# Substitutions in a helical minibinder against a YdhG-like domain

A binder at this site has to cover exposed aromatic rings while accommodating the hydroxyl groups and positive charges among them. The target, a YdhG-like domain-containing protein from Streptomycetaceae, presents tryptophans, tyrosines and arginines on a surface of strands and loops. All structures and outcomes described here are model predictions, not experimental measurements.

Target sequence: MDRVQEYIDAIPPGHRPLFDRVSGLILKEFPQVSVALSYGMPTYRVGKRRLYIGVWWHGVSIYGWGTDRDGGFSARHPTLISGKATIRLRSMDMAAVTDDELRALIRAALTA

Starting binder, 72 residues: PSEATRQQAKKYLAEVVKVIVSVYLDINKEPEEDEEGLNIMADGFKQIKEVMKEYGLTNQELKDVVIAVLNQ

Structure prediction before any mutation:
Amino acid sequence: MDRVQEYIDAIPPGHRPLFDRVSGLILKEFPQVSVALSYGMPTYRVGKRRLYIGVWWHGVSIYGWGTDRDGGFSARHPTLISGKATIRLRSMDMAAVTDDELRALIRAALTA
Amino acid sequence: PSEATRQQAKKYLAEVVKVIVSVYLDINKEPEEDEEGLNIMADGFKQIKEVMKEYGLTNQELKDVVIAVLNQ
């Protein structure tokens, strides 16, 4: 069984649309991206760059970005930043965060 | 909270604990992955505190979850 697909199949229905939105945008921006489990979560790799997408009780967390490589996401959405290096997306945040903002984050994080 | 809600909260804790253990066991793979792993682990500890507070879980319940995860 593909370990990434096993993880995705186990995502609770309440968080699955949020995960699918983020994952779908990554795959659209980087159609040949490598996807594997790293630290127990789906990890999207382009060359040396990685985004980690974890599904938790609160929603979806995004790791592997930096403030100089997030397309301005953390500056625009400081309330979505947890600790130093975590973006947290909840279902209630879906309307407040645009696909263009997520695409900008994804491009900045995964482009060399 | 209902018993179903409490059991779901323990499941959330177990998933976080599994990730923390995974980071710990994999920490010496690559230097740059070590930093990302440490950030993920720090978020994991924060999540444990948040779940326990939100659902009123006790330290004994957390201990039981940790023991169950380590015995898998």
């Amino acid at each position: 069984m593909d370990r990434v697909q096993e993880y995705i199949d186990a995502i609770p229905p309440g968080h699955r649309p949020l995960f699918d939105r983020v994952s779908g945008l990554i795959l659209k921006e980087f159609p040949q991206v490598s996807v594997a489990l790293s630290y127990g979560m789906p990890t999207y790799r382009v060359g040396k760059r990685r985004l980690y997408i974890g599904v938790w009780w609160h929603g979806v967390s995004i790791y592997g970005w930096g403030t100089d490589r997030d397309g301005g996401f953390s500056a625009r959405h400081p309330t979505l930043i947890s600790g130093k290096a975590t973006i947290r997306l909840r279902s209630m945040d879906m309307a407040a965060v645009t696909d263009d903002e997520l695409r900008a984050l994804i491009r900045a994080a995964l482009t060399a | 909270p209902s018993e179903a809600t409490r059991q779901q909260a323990k499941k959330y804790l177990a998933e976080v604990v599994k990730v923390i253990v995974s980071v710990y066991l994999d920490i010496n793979k690559e230097p740059e992955e070590d930093e990302e792993g440490l950030n993920i682990m720090a978020d994991g500890f924060k999540q444990i505190k948040e779940v326990m507070k939100e659902y009123g879980l006790t330290n004994q319940e957390l201990k039981d979850v940790v023991i169950a995860v380590l015995n898998q």

Binder helix 1 lies against target Tyr39, Trp56 and Trp57, while helix 2 runs from target Arg50 and Tyr52 past Tyr63 to Arg88 and the tryptophans. Each design is made from, and compared with, the best one so far, called the working design.

## I40T

Binder Ile40, on helix 2, sits among target Tyr39, Met41, Tyr52 and Tyr63. With I40T in place, the binder is predicted to underperform the starting design by a wide margin. Threonine only grazes Tyr39, Met41 and Tyr63 and loses Tyr52, so it is probably too small and polar for this hydrophobic pocket.

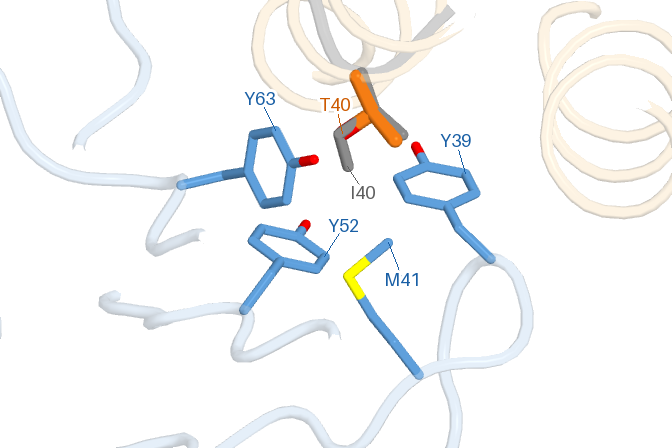
I40T beside target Tyr39, Met41, Tyr52 and Tyr63, with the old side chain gray, the new one orange and target residues blue. In every panel, a dashed line is a polar contact in that particular model; the description keeps to bonds found in a majority of the models.

## V23I+I40V+D43P

Binder Val23 touches target Tyr39, Ile40 fills the pocket, and Asp43 contacts target Thr86, hydrogen-bonds to Tyr63 and pairs with Arg88. V23I+I40V+D43P leaves a far weaker predicted binder. The variant cannot be placed reliably on the target. Proline may disrupt helix 2 and valine may underfill the pocket, but the effects are not separable.

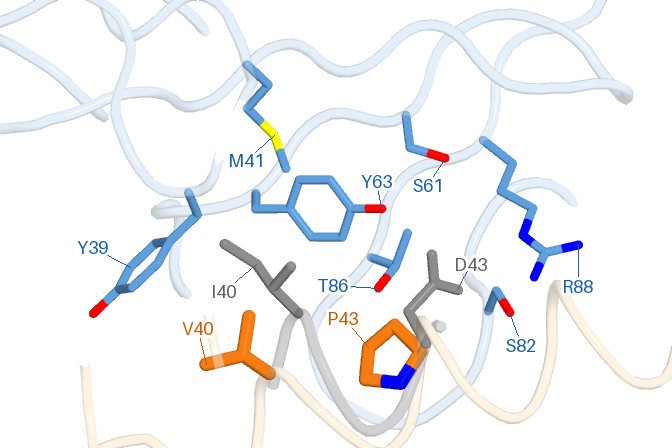
I40V and D43P laid onto the earlier design's pose, near target Tyr39, Met41, Tyr63 and Arg88.

## Q47Y

Binder Gln47, on helix 2, rests against target Trp56. Judged against the working design, Q47Y confers greatly diminished predicted binding. Tyrosine keeps that contact, reaches target Arg88 and hydrogen-bonds to Ser61. These added contacts do not explain the loss, although a rigid ring may be hard to accommodate here.

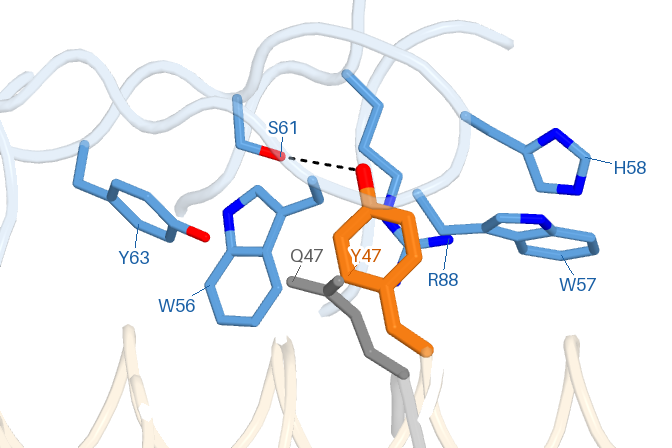
Q47Y with target Trp56, Ser61 and Arg88.

## Q47M

The same glutamine beside target Trp56 now becomes methionine. Q47M is a predicted gain for binding and enters the working design. Methionine touches both target Trp56 and Trp57, suggesting that a flexible, nonpolar chain suits the two indole rings. Target Trp57 also gains contact with binder Glu50 while losing Glu54 and Tyr55.

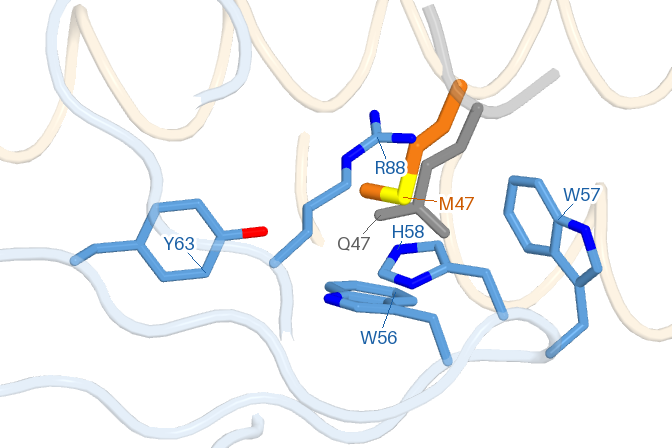
Q47M with target Trp56, Trp57 and His58.

## E15D

Binder Glu15, on helix 1, only brushes target Trp56. With E15D in place, the binder matches the working design in predicted binding. Aspartate is just as peripheral and keeps the charge, which probably explains the tolerance. Binder Glu54 gains a hydrogen bond to target Trp57, but the substitution is not retained.

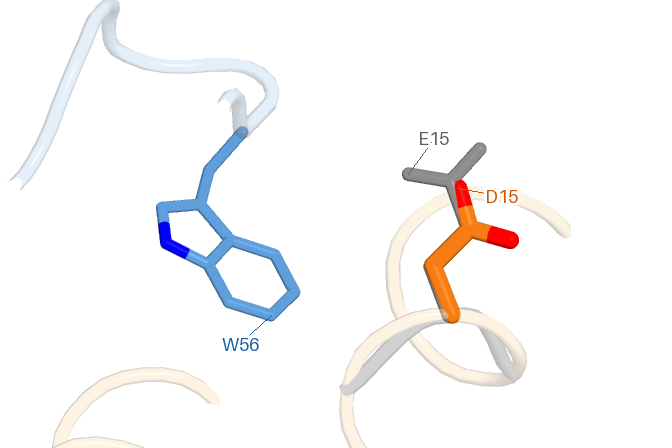
E15D beside target Trp56.

## E35Q

In the working design, Glu35 on helix 2 forms a salt bridge with target Lys84. E35Q leaves an equally good predicted binder and is set aside. Glutamine makes no lasting target contact, and binder Asp26 loses a hydrogen bond to target Tyr39. The salt bridge appears to contribute little, as is common where water competes for the charges.

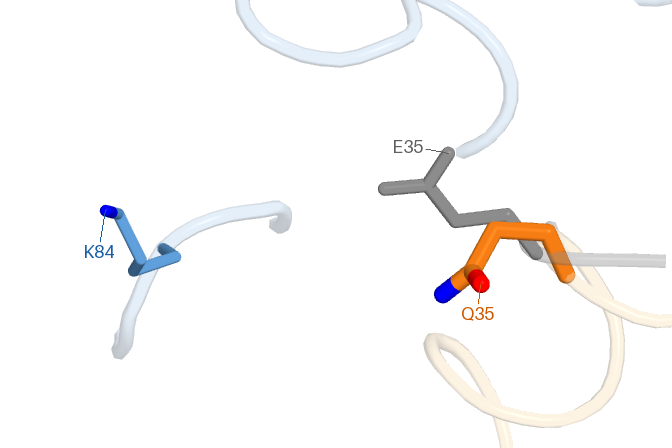
E35Q beside target Lys84.

## V16I+D26K+E36A

On helix 1, Val16 touches target Trp56 and Asp26 hydrogen-bonds to target Tyr39. On helix 2, Glu36 pairs with target Arg50, hydrogen-bonds to Tyr52 and touches Gly64. Judged against the working design, V16I+D26K+E36A confers improved predicted binding, and all three are carried forward.

Binder Ile16 stays on target Trp56, Lys26 lies against target Tyr39 and hydrogen-bonds to Ser38, and Ala36 keeps only a nonpolar contact with target Tyr52. Binder Glu54 also gains a hydrogen bond to target Trp57. Isoleucine may cover more of the indole, and alanine may avoid the cost of burying a carboxylate, but no substitution can be credited alone.

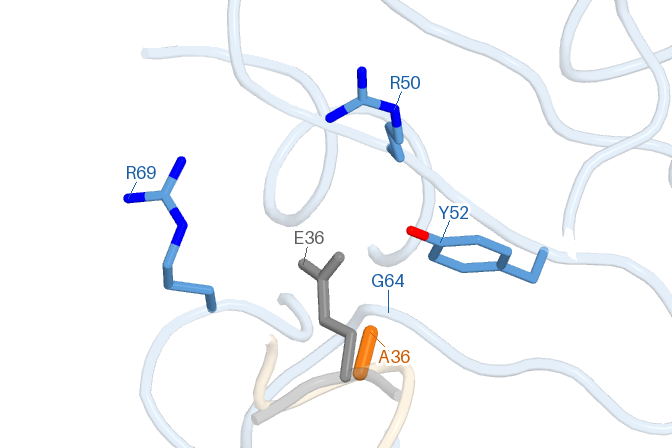
E36A with target Arg50, Tyr52 and Gly64.

## D43S

Binder Asp43 engages target Tyr63, Thr86 and Arg88. D43S is binding-neutral in the prediction and is not adopted. Serine keeps the contact and hydrogen bond with Tyr63 but gives up the other two partners, while binder Glu33 settles against target Arg50. A small hydrogen-bonding residue seems sufficient here, even without a charge.

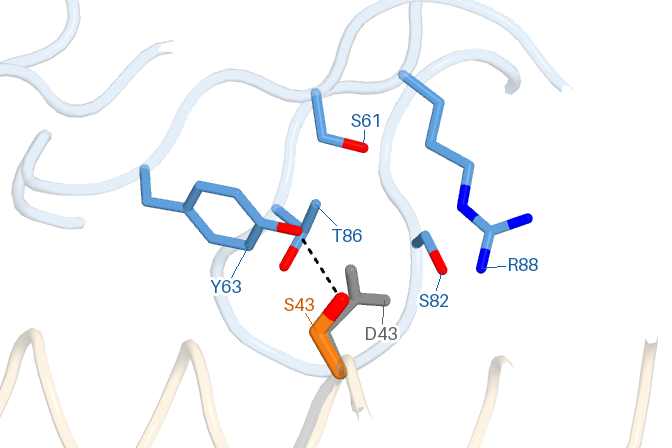
D43S with target Tyr63, Thr86 and Arg88.

## D34S

Binder Asp34, near the start of helix 2, hydrogen-bonds to target Tyr39. With D34S in place, the binder is predicted to outperform the working design, and replaces it. Serine itself scarcely reaches Tyr39, but binder Glu32 gains a salt bridge with target Arg50, and binder Glu33 gains a hydrogen bond to target Ser38 and a backbone hydrogen bond to Tyr39. Removing one charge from this acidic stretch may let its neighbors sit more favorably.

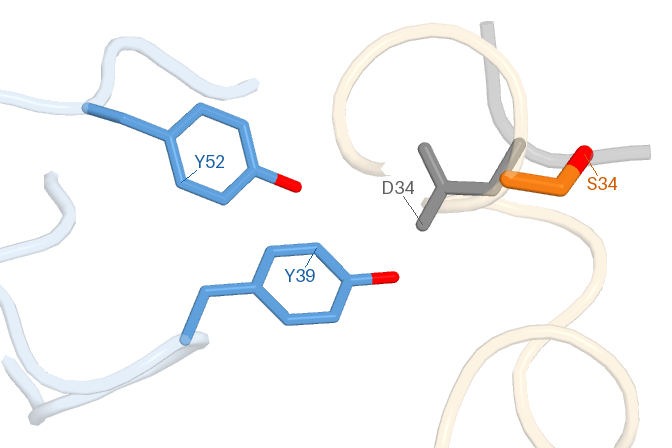
D34S with target Tyr39 and Tyr52.

## E33V

Binder Glu33 now hydrogen-bonds to target Ser38, Tyr39 and Tyr52 and pairs with Arg50. E33V leaves a weaker predicted binder. Valine has no persistent contact with the target, and the bridge from binder Glu32 to target Arg50 also disappears. A short, nonpolar side chain presumably cannot sustain this polar network.

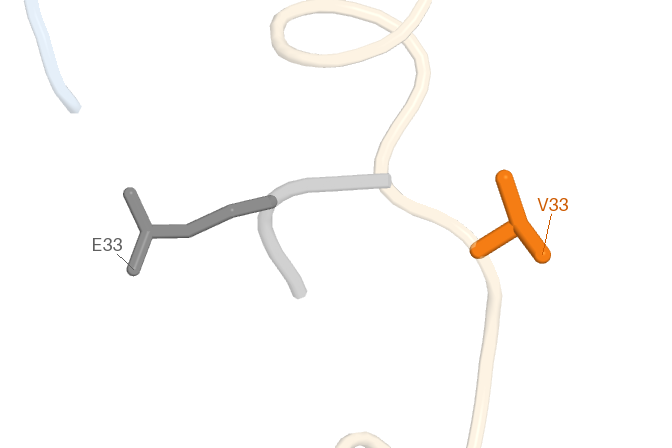
E33V with the old binder laid onto the new pose and no target residue near enough to draw.

## E54M

Binder Glu54, late in helix 2, hydrogen-bonds to target Trp57. Judged against the working design, E54M confers no appreciable change in predicted binding, so glutamate stays. Methionine lies against the same ring, apparently trading a polar interaction for a nonpolar one of similar value.

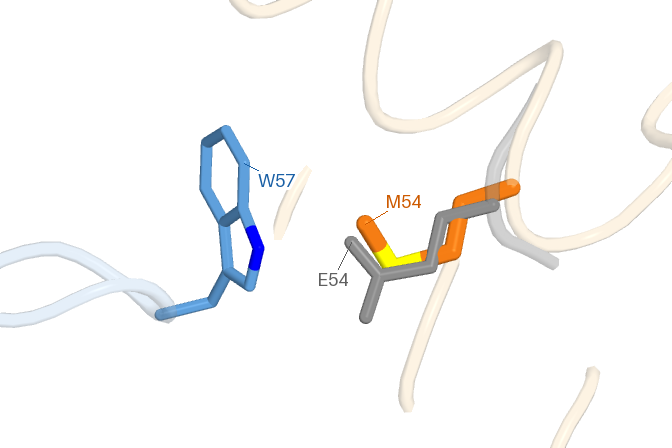
E54M beside target Trp57.

## V51F

Binder Val51, one turn earlier, also touches target Trp57. V51F is a predicted loss for binding. Phenylalanine keeps the same partner, so the contacts offer no clear explanation. Its larger ring may crowd the tryptophan or the neighboring binder side chains.

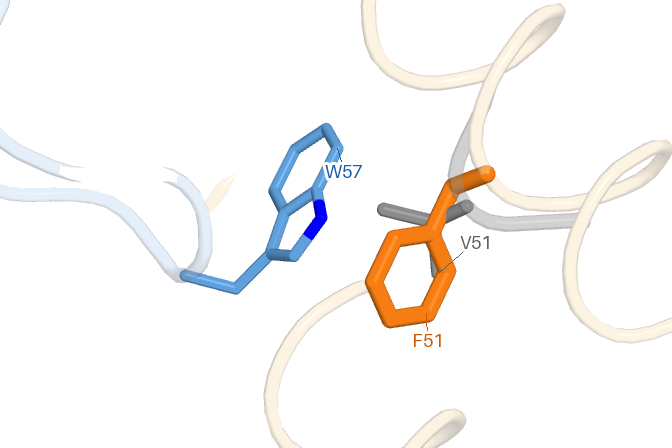
V51F beside target Trp57.

## E33H+A36Y+D43K

Binder Glu33 holds the network around target Arg50, Ala36 touches target Tyr52, and Asp43 pairs with target Arg88. With E33H+A36Y+D43K in place, the binder is predicted to fall far below the working design. No dependable binding geometry emerges. Two acids facing arginines are removed, one for a positive charge, and a bulky ring replaces a methyl group; any of these changes could contribute.

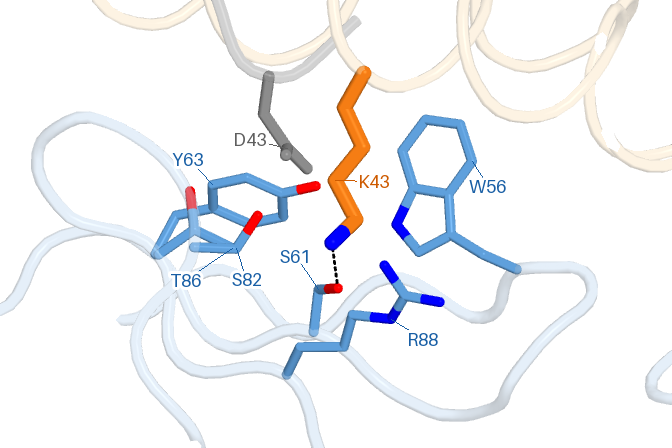
D43K with target Tyr63, Thr86 and Arg88.

## S22I

Binder Ser22, on helix 1, lies against target Tyr39. S22I leaves a binder predicted to be about as good, and is not kept. Isoleucine maintains the contact, while binder Lys26 loses its hold on target Ser38 and Tyr39. Any benefit from the added nonpolar surface may be offset by that loss.

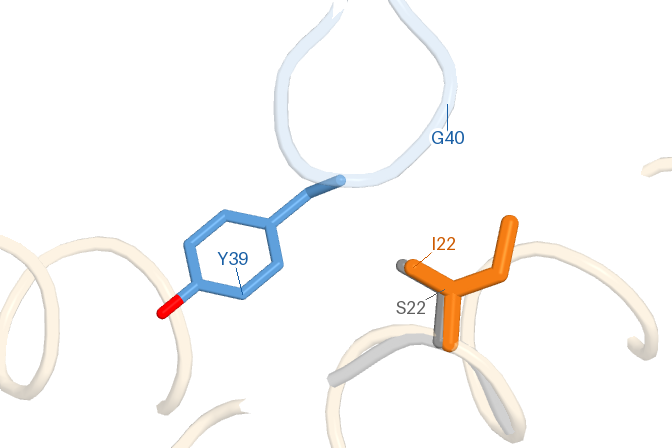
S22I with target Tyr39 and Gly40.

## I40W

Binder Ile40, enclosed by target Tyr39, Met41, Tyr52 and Tyr63, becomes tryptophan. Judged against the working design, I40W confers sharply diminished predicted binding. The indole touches target Met41, Trp56 and Tyr63 and hydrogen-bonds to the last, but loses Tyr39 and Tyr52. Binder Met47 shifts from target Trp57 to His58, and binder Ser22 and Lys26 each lose an interaction. The ring is probably too large for the pocket and unsettles the surrounding interface.

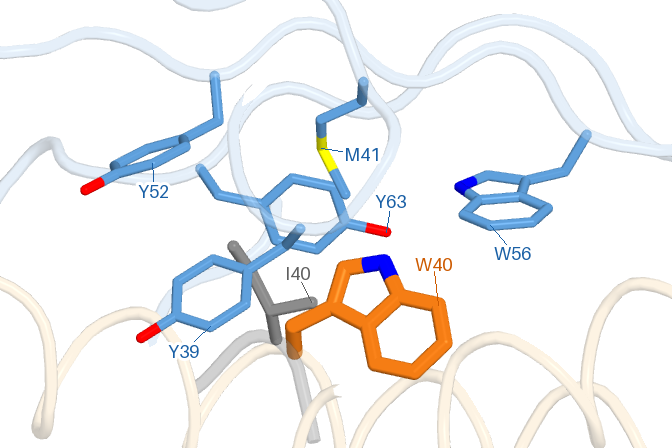
I40W with target Tyr39, Met41, Tyr52, Trp56 and Tyr63.

## S22I+I40T+D43Y

Binder Ser22 touches target Tyr39, Ile40 occupies the pocket, and Asp43 links target Tyr63 and Arg88. S22I+I40T+D43Y is a large predicted loss for binding. Binder Ile22 stays on target Tyr39, while Thr40 has only target Met41 and a hydrogen bond to Tyr63. Binder Tyr43 spreads across target Trp56, Ser61, Ser82, Thr86 and Arg88, hydrogen-bonding to His58 and Arg88. I40T is a plausible cause, given its earlier effect alone, though the tyrosine may add strain.

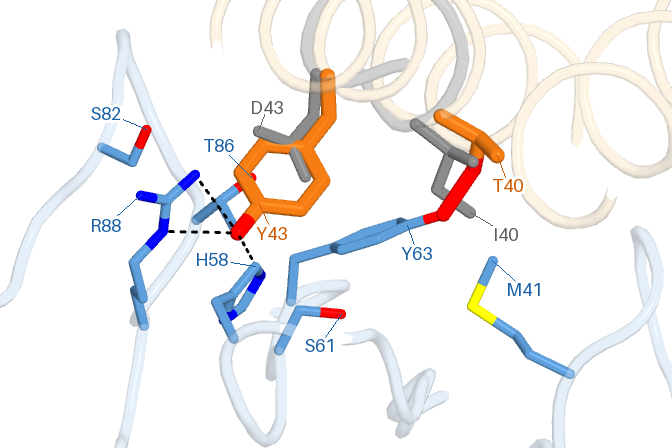
D43Y and I40T with target Met41, His58, Tyr63 and Arg88.

## I16Y+S22T+E50P

Binder Ile16 touches both target tryptophans, Ser22 meets target Tyr39, and Glu50 contacts target Trp57 and pairs with Arg88. I16Y+S22T+E50P leaves a much weaker predicted binder. Binder Tyr16 rests on target Trp56 and hydrogen-bonds to the Trp57 backbone, Thr22 keeps target Tyr39, and Pro50 has no stable partner. Elsewhere in the binder, Asp43 and Tyr55 gain hydrogen bonds while Lys26 and Asn39 lose contacts. Proline may distort helix 2 as well as remove the salt bridge, but its share is not isolated.

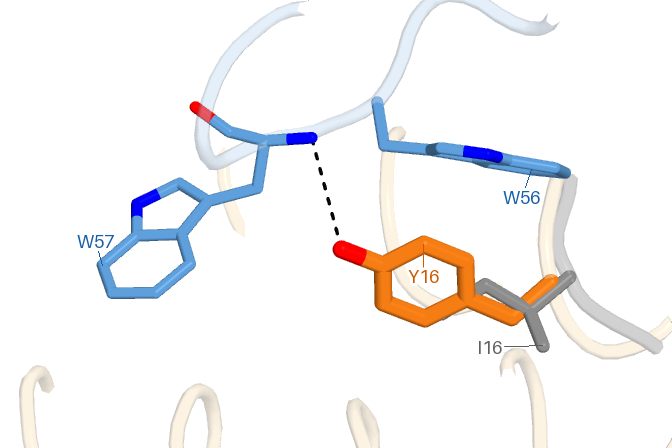
I16Y with target Trp56 and Trp57.

## V16I+D26K+D34S+E36A+Q47M

The best design carries these five substitutions. It is predicted to bind far better than the start, and its interface is modelled with confidence.

Final sequence: PSEATRQQAKKYLAEIVKVIVSVYLKINKEPEESEAGLNIMADGFKMIKEVMKEYGLTNQELKDVVIAVLNQ

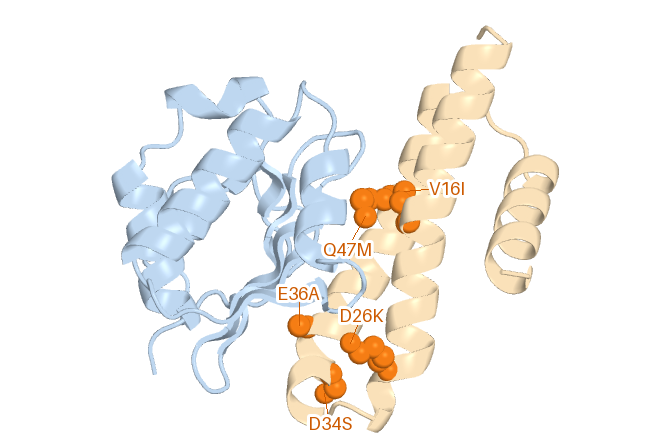
The final complex, with the target pale blue, the binder pale orange and side chains that differ from the start as orange spheres.

The predictions favor a medium-sized hydrophobic residue at binder position 40, among target Tyr39, Met41, Tyr52 and Tyr63, where isoleucine does far better than threonine or tryptophan. Against target Trp56 and Trp57, they favor flexible methionine at position 47 and compact valine at 51, with binder Ile16 supported only as part of a combination.

Near target Arg50, the predictions favor glutamate at binder position 33 beside an uncharged serine at 34, and accommodate alanine at 36 and lysine at 26. Position 43 accepts either aspartate or serine as a small hydrogen-bonding partner for target Tyr63. Positions 15, 22, 35 and 54 tolerate the single substitutions tried.

The changes to avoid are aromatic rings at binder positions 40, 47 and 51, a small polar residue at 40, and removal of the Glu33 network. Proline within helix 2 and lysine facing target Arg88 also look unfavorable, although that evidence comes only from combined substitutions.